User: The target is serine O-acetyltransferase from Pseudomonas, perhaps only one domain of it, and the binder is a 79-residue minibinder.
Target sequence: MKTRSLIKSDIIAVYSTISLKSLIKSFFNPSIHACVLTRLVRNKNKVFSAIIRNLLISKHSIDISSTAIIGPALRLPHPVGIVIGDNAVLHGNITIYQNSTIGSKNGYPEIGNNTIIYPNSVIVGPINVGEHCVIGAGSFLDKSLTANTVFHR
Starting binder sequence: DEQKKLMKEVLKELKERLAELKAAKAAAGEDDDDEDEEDLEIEAFVQVIFKGPFSPKVYEIMKKEILKWMDEDADDDDN

Predicted complex (target, then binder):
């Protein structure tokens, strides 16, 4: 999927449409700025990628690896304190709240479509989180979840 | 009132960049493929976001890289 199409999907996820009006709203929306930088951090030019990663950290306190793969319609309602580690795979329509970490531990996590990760959650290891899961605030998850699971603590 | 001035300036920047992108496409004679108006609007938006954090020389380099990467498949292996 093209980087442009991913950015389009992120704006549509918040404002439902692409127009000059929604783009003006997006210009003043830090969640959209964080999503744009997230989409641009994965770049073959390592200098460009490093500049983008530095902006994510300096502007949003967000650290996203350039090797992470993230599907369309990413939602960051509070775009701060998020870490996404190397080779993590996030599918589409994923919501990540503040201060959550998706990290590698002997492998990378894979997060299924339409999953919501509530604040201060840690997801690590070579696990599969199924689609339509809810990870409750403050959770530590190191085991795979089947689809439609509500996990907390 | 000051909020309205800022919104007008952002709209002006978006329209100017969009017009530049359309003019460059027309000057290159590349009208054989329809390009989604939304695609040009997204490109203009991203370039306007990046105008502030960089000096003019660095921004011109960043514009070229952004344009190239916006058309790349995000699933490609980055080595």
């Amino acid at each position: 999927m093209k980087t442009r199409s991913l950015i389009k999907s992120d704006i549509i996820a918040v404002y439902s449409t692409i127009s000059l009006k929604s783009l003006i709203k997006s210009f003043f929306n830090p969640s959209i700025h964080a999503c744009v930088l997230t989409r641009l951090v994965r770049n073959k030019n390592k200098v460009f990628s490093a500049i983008i990663r530095n902006l994510l950290i300096s502007k949003h306190s967000i650290d996203i690896s350039s090797t992470a793969i993230i599907g369309p319609a990413l939602r960051l309602p509070h775009p701060v304190g998020i870490v996404i580690g190397d080779n993590a795979v996030l599918h589409g329509n994923i919501t990540i709240y503040q201060n959550s970490t998706i990290g590698s531990k002997n492998g990378y996590p894979e997060i299924g479509n339409n999953t919501i990760i509530y604040p201060n959650s840690v997801i690590v290891g070579p696990i599969n989180v199924g689609e339509h899961c809810v990870i409750g605030a403050g959770s530590f998850l190191d085991k795979s979840l089947t689809a439609n699971t509500v996990f907390h603590r | 009132d000051e909020q309205k001035k800022l919104m007008k300036e952002v709209l002006k920047e978006l329209k100017e960049r969009l017009a530049e992108l359309k003019a460059a496409k027309a000057a290159a004679g590349e009208d054989d493929d329809d390009e989604d108006e939304e695609d040009l609007e997204i490109e203009a938006f991203v370039q306007v976001i990046f105008k502030g954090p960089f000096s003019p020389k660095v921004y011109e380099i960043m514009k070229k890289e952004i344009l190239k990467w916006m058309d790349e498949d995000a699933d490609d292996d980055d080595n």
Every structure and outcome discussed here is a computer prediction, and nothing has been measured in a laboratory. The starting binder is the first incumbent. What does the edit glutamate 72 to aspartate do, in the loop after the binder's third helix?

Reply: Predicted binding is about the same, so the incumbent stays. The binder's Glu72 meets the target's Thr3 through its backbone, and Asp72 keeps those hydrogen bonds. Both side chains are acidic and differ only in length, which probably explains why so little changes.

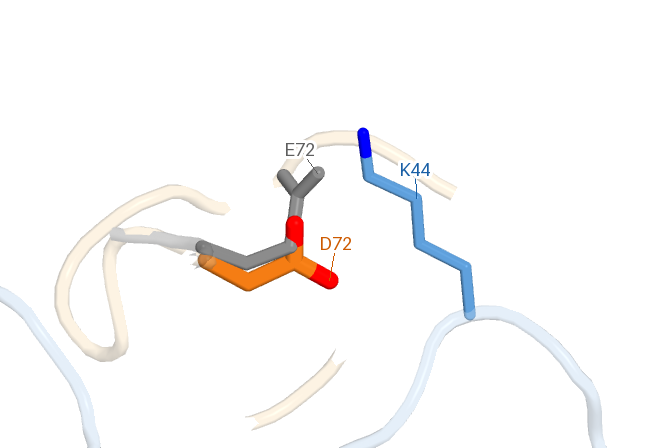
Glutamate 72 to aspartate, with the old side chain in gray, the new one in orange and the target's Lys44 in blue. The close-ups each come from a single predicted structure, whose polar contacts are dashed; the text goes by what most predictions agree on, which may be fewer bonds.

User: The next mutant carries two edits: glutamate 65 to glutamine on helix 3, and aspartate 73 to tryptophan in the loop that follows it. How does it compare?

Reply: It is level with the incumbent in predicted binding, and neither edit is kept. Gln65 still rests against the target's Phe48, as Glu65 does. Asp73 gives up a side-chain hydrogen bond to the backbone of the target's Met1, while Trp73 lies against Met1 and Lys2 instead. The binder's Asp75 also loses its bond to Met1's backbone. New surface contact may be making up for lost polar contact, but with two edits together that is only a guess.

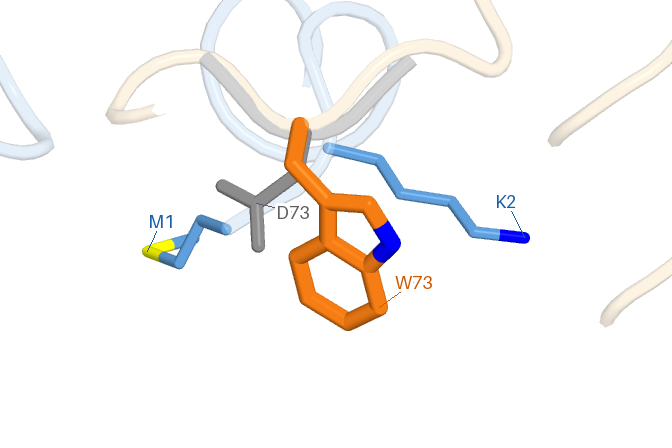
Aspartate 73 to tryptophan, shown with Met1 and Lys2 of the target.

User: What about alanine 74 to glutamate, one position further along the same loop?

Reply: No real change in predicted binding, so Ala74 remains. The backbone pairing between residue 74 and the target's Met1 survives. The binder's backbone bond to Arg42 goes, though the Glu74 side chain now sits against Arg42 and Leu6. Elsewhere the binder's Asp36 loses its salt bridge with Lys8, and Asp73 and Asp76 each lose a hydrogen bond. The gains and losses plausibly offset each other.

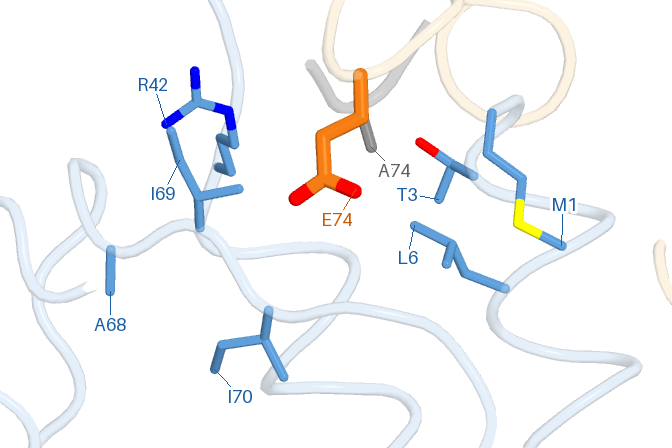
Alanine 74 to glutamate, with target residues including Met1, Leu6 and Arg42.

User: Now two edits on helix 2: aspartate 39 to serine and glutamate 41 to lysine. Does the mutant gain or lose?

Reply: Neither, as far as the predictions can tell; modelled affinity matches the incumbent's, which is retained. Asp39 touches the target's Arg4 and forms a salt bridge with Lys8. Ser39 keeps the Arg4 contact but, having no charge, cannot keep the salt bridge. Residue 41 makes only light contact either way, near Ile18 and Leu23. Asp36 loses its salt bridge with Lys8 as well. The contacts alone would suggest a loss, so they don't explain the tie.

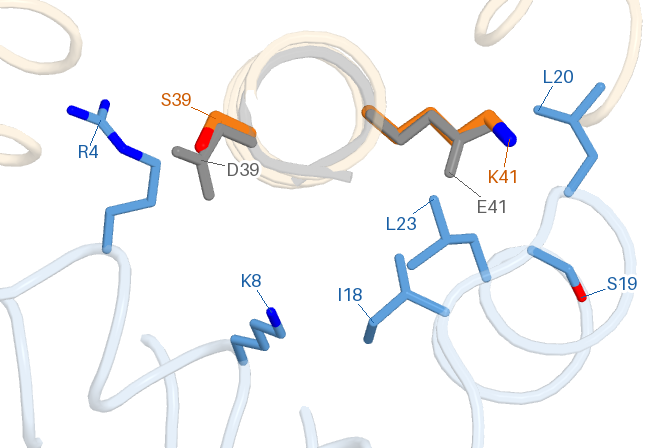
Aspartate 39 to serine and glutamate 41 to lysine, near Arg4, Lys8, Ile18 and Leu23 of the target.

User: Glutamine 3 to glutamate, near the start of helix 1, comes together with tryptophan 69 to tyrosine on helix 3. What happens?

Reply: Predicted binding is stronger, and both edits are carried into a new incumbent. Residue 3 has no lasting contact with the target before or after. Trp69 lies against the target's Leu40, Asn43 and Lys44 and has a backbone bond to Thr3; Tyr69 is listed against Asn43 alone. Phe50 of the binder gains Leu55, while Asp36 loses Lys8. Tyrosine is smaller and more polar than tryptophan, which may suit the polar Asn43, but the shorter contact list doesn't account for the gain, and the two edits can't be separated.

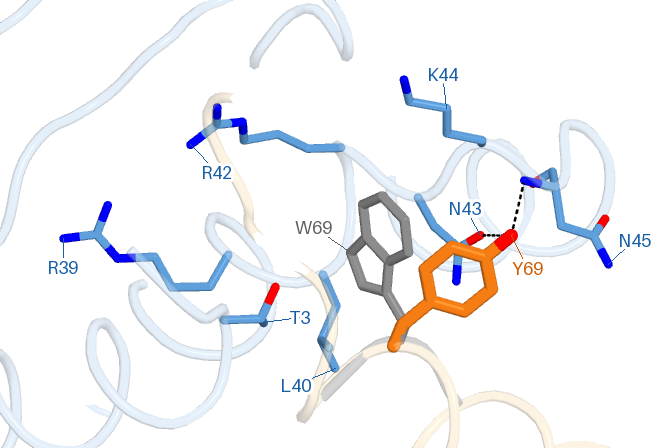
Tryptophan 69 to tyrosine, with Thr3, Leu40, Asn43 and Lys44 among the target residues.

User: With Glu3 and Tyr69 in place, how does methionine 62 to phenylalanine fare on helix 3?

Reply: It fares worse: predicted binding is weaker and Met62 stays. Methionine lies on the target's Phe48 and Ile51. Phenylalanine keeps both and adds Ile52, yet the binder's Ile49 loses its contact with Val36. Perhaps the bulkier, stiffer ring is harder to accommodate than flexible methionine. More contacts at the edited position do not guarantee a better complex.

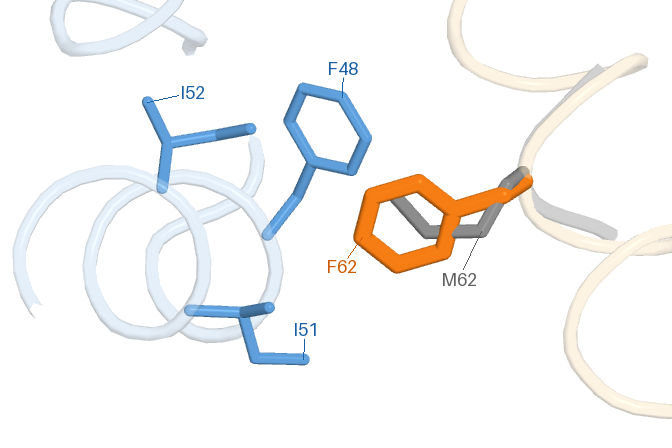
Methionine 62 to phenylalanine, beside Phe48, Ile51 and Ile52 of the target.

User: And valine 46 to arginine, on helix 2?

Reply: Predicted binding is much weaker, and the incumbent is untouched. Val46 sits against two greasy target residues, Ile7 and Val36. With Arg46 the model can no longer place the binder reliably, so there are no trustworthy new contacts to read. The likely reason is that a large, charged side chain is a poor replacement for a small, nonpolar one in this setting.

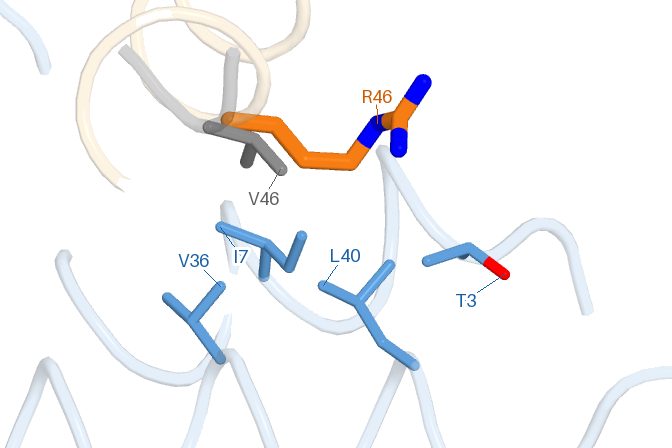
Valine 46 to arginine, with Ile7 and Val36 among the target residues.

User: Next is methionine 70 to glutamine, toward the end of helix 3. Does the polar side chain help?

Reply: No, the mutant's predicted binding is weaker, and Met70 is kept. Methionine touches the target's Arg4 and Ile7, and its backbone pairs with that of Arg4. Gln70 instead contacts Thr3, with hydrogen bonds to Thr3 and to the backbone of Arg42. The cost spreads: Val46 loses Ile7, Glu72 loses its backbone pairing with Thr3, and Asp73 loses its bond to Met1. The new polar contacts apparently don't repay the lost nonpolar packing and backbone bonds.

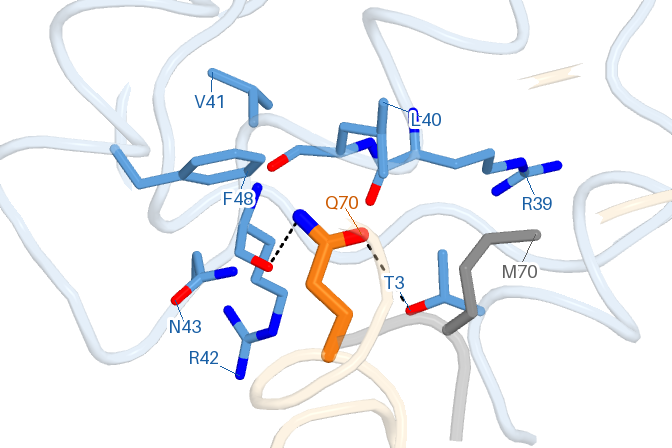
Methionine 70 to glutamine, with the old binder laid onto the new pose and target residues including Thr3 and Arg42.

User: Consider leucine 11 to lysine on helix 1 along with methionine 62 to serine on helix 3.

Reply: This pair gives weaker predicted binding, so neither edit is adopted. Lys11 still lies along the target's Leu20 and Ile24, just as Leu11 does. Ser62, however, loses the contacts with Phe48 and Ile51 that Met62 makes, and the binder's Phe54 loses Ile51 too. Met7, Val10 and Leu14 each pick up a contact on the helix 1 side. Small, polar serine leaving a nonpolar patch uncovered is a plausible cause, but lysine at position 11 could share the blame.

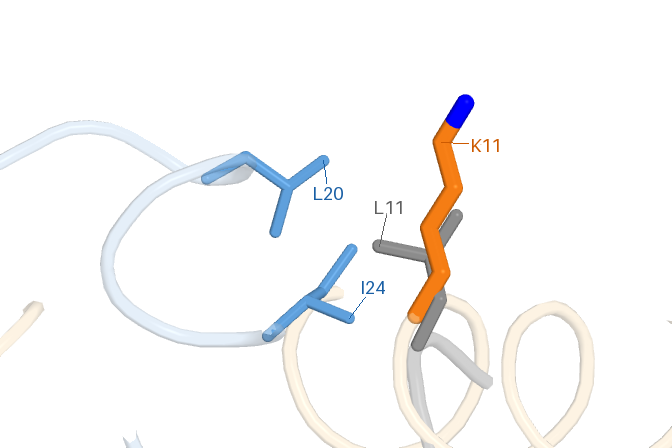
Leucine 11 to lysine, against Leu20 and Ile24 of the target.

User: Staying on helix 1, what does leucine 14 to valine do?

Reply: Very little: predicted binding is about equal, and Leu14 stays. Leucine rests on the target's Leu23, whereas the shorter valine only grazes Leu20 and Ile24. Glu41 of the binder gains a contact with Leu20. Since both side chains are nonpolar, this edge of the interface may simply tolerate the smaller one.

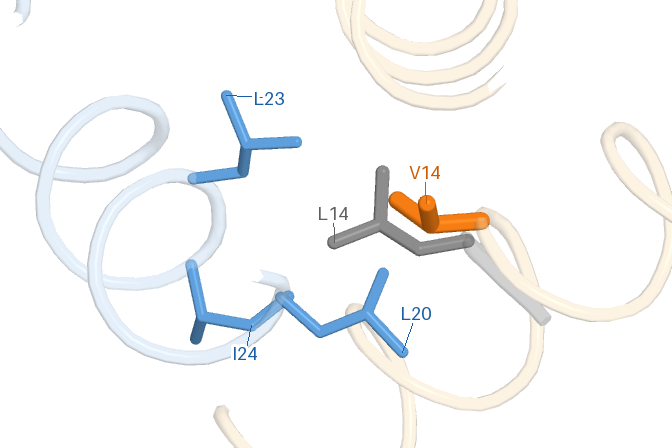
Leucine 14 to valine, near Leu20, Leu23 and Ile24 of the target.

User: Glutamate 43 to aspartate, on helix 2, keeps the charge and shortens the side chain. Does that matter?

Reply: It does here: predicted binding is stronger, and Asp43 joins the incumbent. Glu43 has no lasting contact with the target in the incumbent's model. Asp43 forms a salt bridge with Arg4, and the binder's Asp71 gains one with Lys2. Two new pairings of opposite charges are a reasonable explanation, with the shorter acid seemingly better suited to this spot.

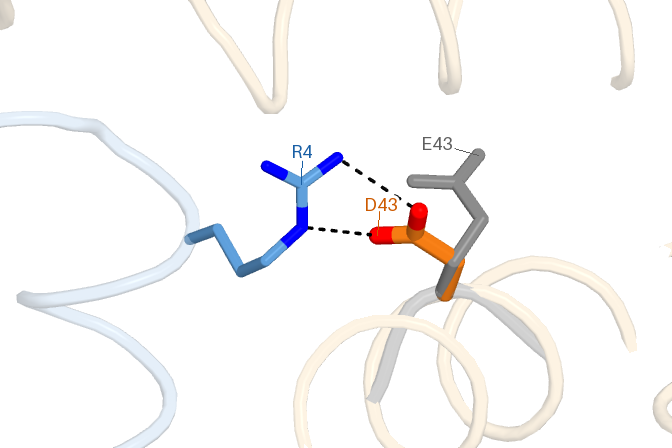
Glutamate 43 to aspartate, facing Arg4 of the target.

User: On that new incumbent, isoleucine 42 becomes methionine on helix 2 and methionine 70 becomes histidine on helix 3. Where does that land?

Reply: Much weaker in predicted binding, so both residues revert. Met42 keeps all of Ile42's neighbors, the target's Arg4, Ile7, Lys8 and Ile18, and adds Ile11. His70 keeps a contact with Arg4 but loses Ile7 and the backbone pairing with Arg4. On helix 1, Leu11 and Lys15 come away from Leu20, and Leu14 from Leu23. Glutamine at position 70 also scores as weaker, so losing methionine there is a reasonable suspect, though this mutant can't isolate it.

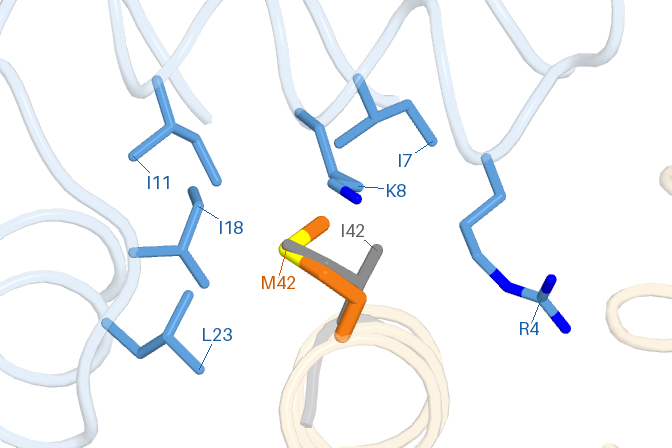
Isoleucine 42 to methionine, with target residues including Arg4, Ile7, Lys8 and Ile18.

User: What of leucine 6 to valine, back on helix 1?

Reply: The predictions see no meaningful difference, and Leu6 stays. Leucine only brushes the target's Phe28, while valine settles more firmly against it. Both are nonpolar, and one modest contact at the margin probably counts for little.

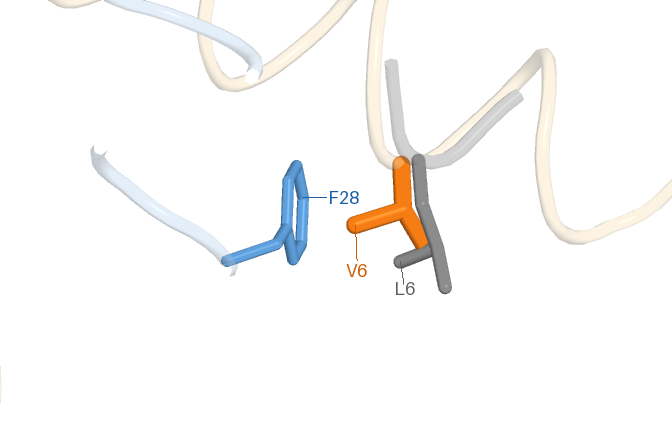
Leucine 6 to valine, beside Phe28 of the target.

User: Then proline 53 to leucine, in the loop between helices 2 and 3?

Reply: Predicted binding is stronger, and Leu53 is carried forward. Pro53 has no steady partner on the target, and Leu53 adds only a light touch on Lys59. That is too little to explain the gain, and the contacts offer no other clue. The result stands as a prediction without a clear cause.

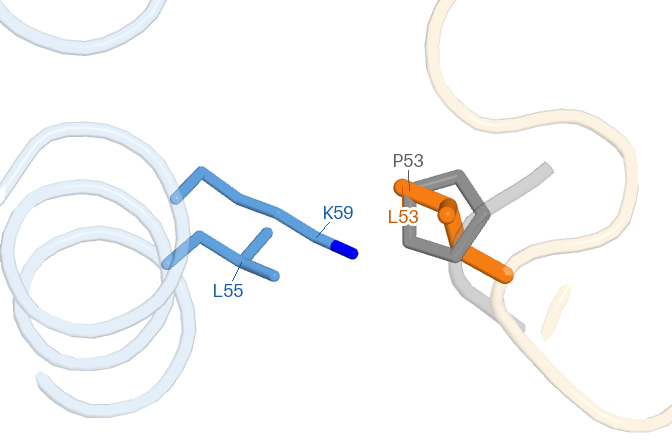
Proline 53 to leucine, with Leu55 and Lys59 of the target.

User: Now isoleucine 49 to leucine on helix 2, combined with alanine 74 to proline in the loop after helix 3.

Reply: The pair is on a par with the incumbent in predicted binding and is not kept. Leu49 holds Ile49's contacts with the target's His33 and Val36 and adds Phe27, as might be expected of a nonpolar side chain of the same size. Pro74 loses the backbone bonds to Met1 and Arg42 but rests on Arg42. Around it, Asp75 gains a salt bridge with Arg42, while Asp39 loses one with Lys8 and Asp76 one with Lys44. The separate effects are unknown.

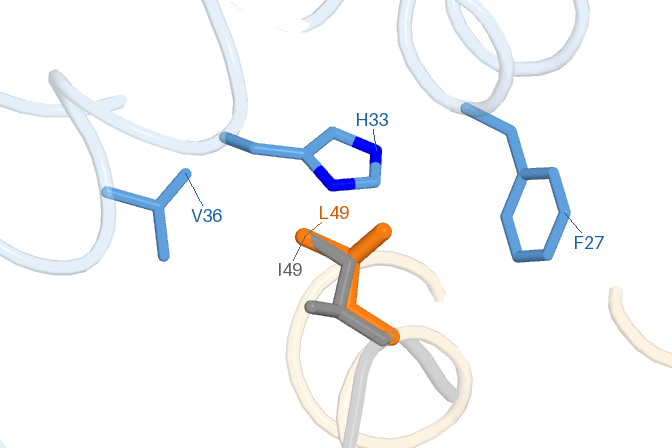
Isoleucine 49 to leucine, with Phe27, His33 and Val36 of the target.

User: And isoleucine 42 to valine, with no second edit?

Reply: Essentially a tie in predicted binding, so Ile42 remains. Valine keeps the contacts with the target's Lys8 and Ile18 but lets go of Arg4. The two side chains differ by little in size and are both nonpolar, which probably makes the swap easy to absorb.

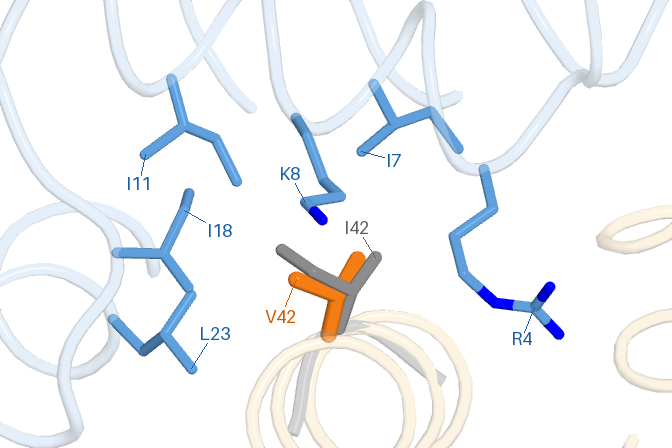
Isoleucine 42 to valine, among target residues including Arg4, Lys8 and Ile18.

User: Does alanine 74 to glycine behave differently from the other edits at that position?

Reply: No, modelled affinity again holds steady, and Ala74 stays. Gly74 keeps the backbone pairing with the target's Met1 but loses the backbone bond to Arg42. The binder's Met70 gains a backbone pairing with Thr3, and Asp75 reaches Met1 and Leu6, while Asp76 loses its salt bridge with Lys44. Glutamate, proline and glycine all come out level here, so the side chain at 74 seems to matter little.

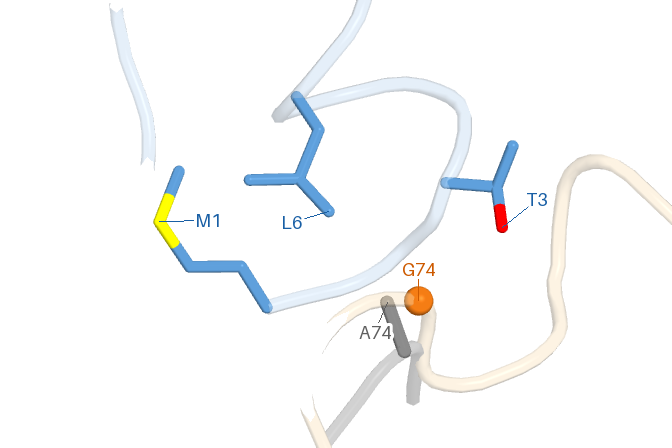
Alanine 74 to glycine, with Met1, Thr3 and Leu6 of the target.

User: How about leucine 67 to isoleucine on helix 3?

Reply: Predicted binding barely moves, and Leu67 is retained. Leucine has no lasting contact with the target, and isoleucine only skims Arg4. Val46 loses its contact with Ile7. Exchanging two nonpolar side chains of equal size, away from the main contacts, would be expected to have little effect.

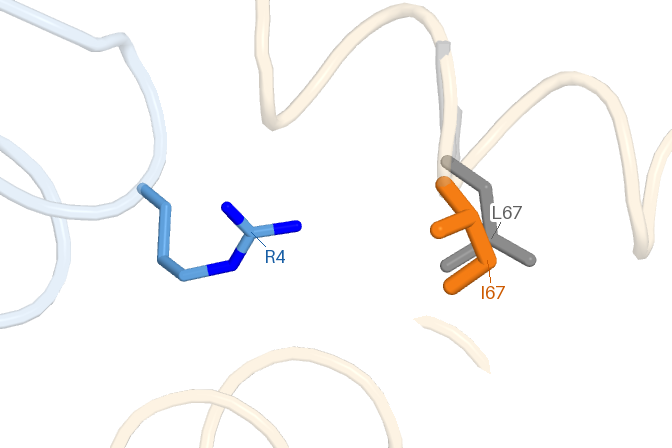
Leucine 67 to isoleucine, near Arg4 of the target.

User: And phenylalanine 54 to glutamate, in the loop beside Leu53?

Reply: Predicted binding is much weaker, so Phe54 stays. Phenylalanine rests on the target's Ile51; Glu54 shifts to Leu55, where Leu53 also gains a contact. The binder's Asp76 loses its backbone bond to Arg42. A charged side chain among nonpolar neighbors is the likely problem, even though it still touches the target.

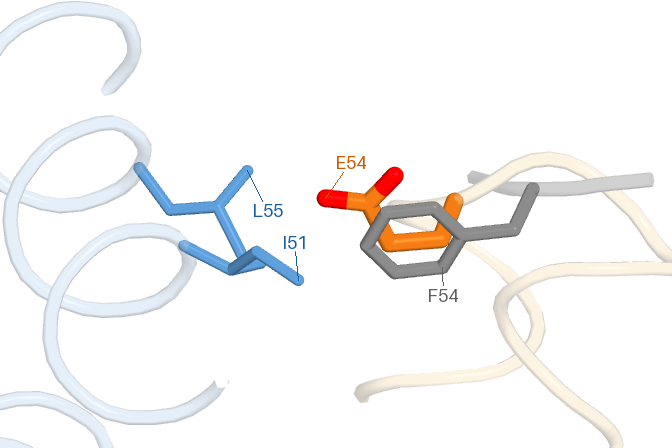
Phenylalanine 54 to glutamate, beside Ile51 and Leu55 of the target.

User: Which design is best overall, and what does this target want from a binder?

Reply: The best is the incumbent holding four edits: glutamine 3 to glutamate, tryptophan 69 to tyrosine, glutamate 43 to aspartate and proline 53 to leucine. Its predicted binding is much stronger than the starting design's, and the model places it with confidence.
Final binder sequence: DEEKKLMKEVLKELKERLAELKAAKAAAGEDDDDEDEEDLEIDAFVQVIFKGLFSPKVYEIMKKEILKYMDEDADDDDN

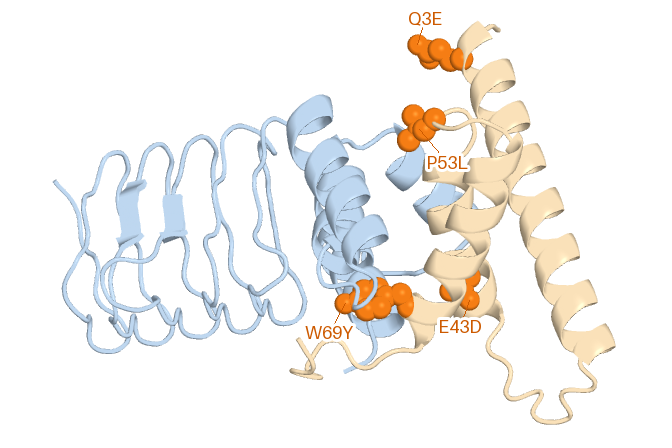
The whole final complex, with the target in pale blue, the binder in pale orange and the side chains that differ from the start as orange spheres.

User: And the lessons?

Reply: The predictions favor a nonpolar core. Binder residues Leu11, Leu14, Phe45, Val46, Ile49 and Phe50 cover a greasy stretch of the target that includes Leu20, Leu23, Phe27 and Val36. Arginine at 46 is the clearest thing to avoid, while modest swaps such as valine at 14 or 42 are tolerated. Phe45 and Phe50 are never varied, so their importance is inferred from contacts alone.

A second nonpolar patch, around the target's Phe48 and Ile51, favors phenylalanine at 54 and methionine at 62. Glutamate at 54 is strongly disfavored, and phenylalanine at 62 is weaker; serine there also looks poor, though it is tested only alongside lysine 11. Methionine is favored at 70 too: glutamine is weaker, and histidine fails in a double mutant.

Around the target's basic Lys2, Arg4 and Lys8, the predictions favor acids, most clearly aspartate at 43. Asp39 and Asp71 also form salt bridges, but serine at 39, paired with lysine at 41, costs nothing noticeable. In the loop after helix 3, the backbone makes many of the contacts, and position 74 accepts several side chains.

Tyrosine at 69 and leucine at 53 are worth keeping, with less certainty about why: the first arrives with glutamate 3, and the second has no explanation in its contacts. Whether any of these designs truly binds remains unknown.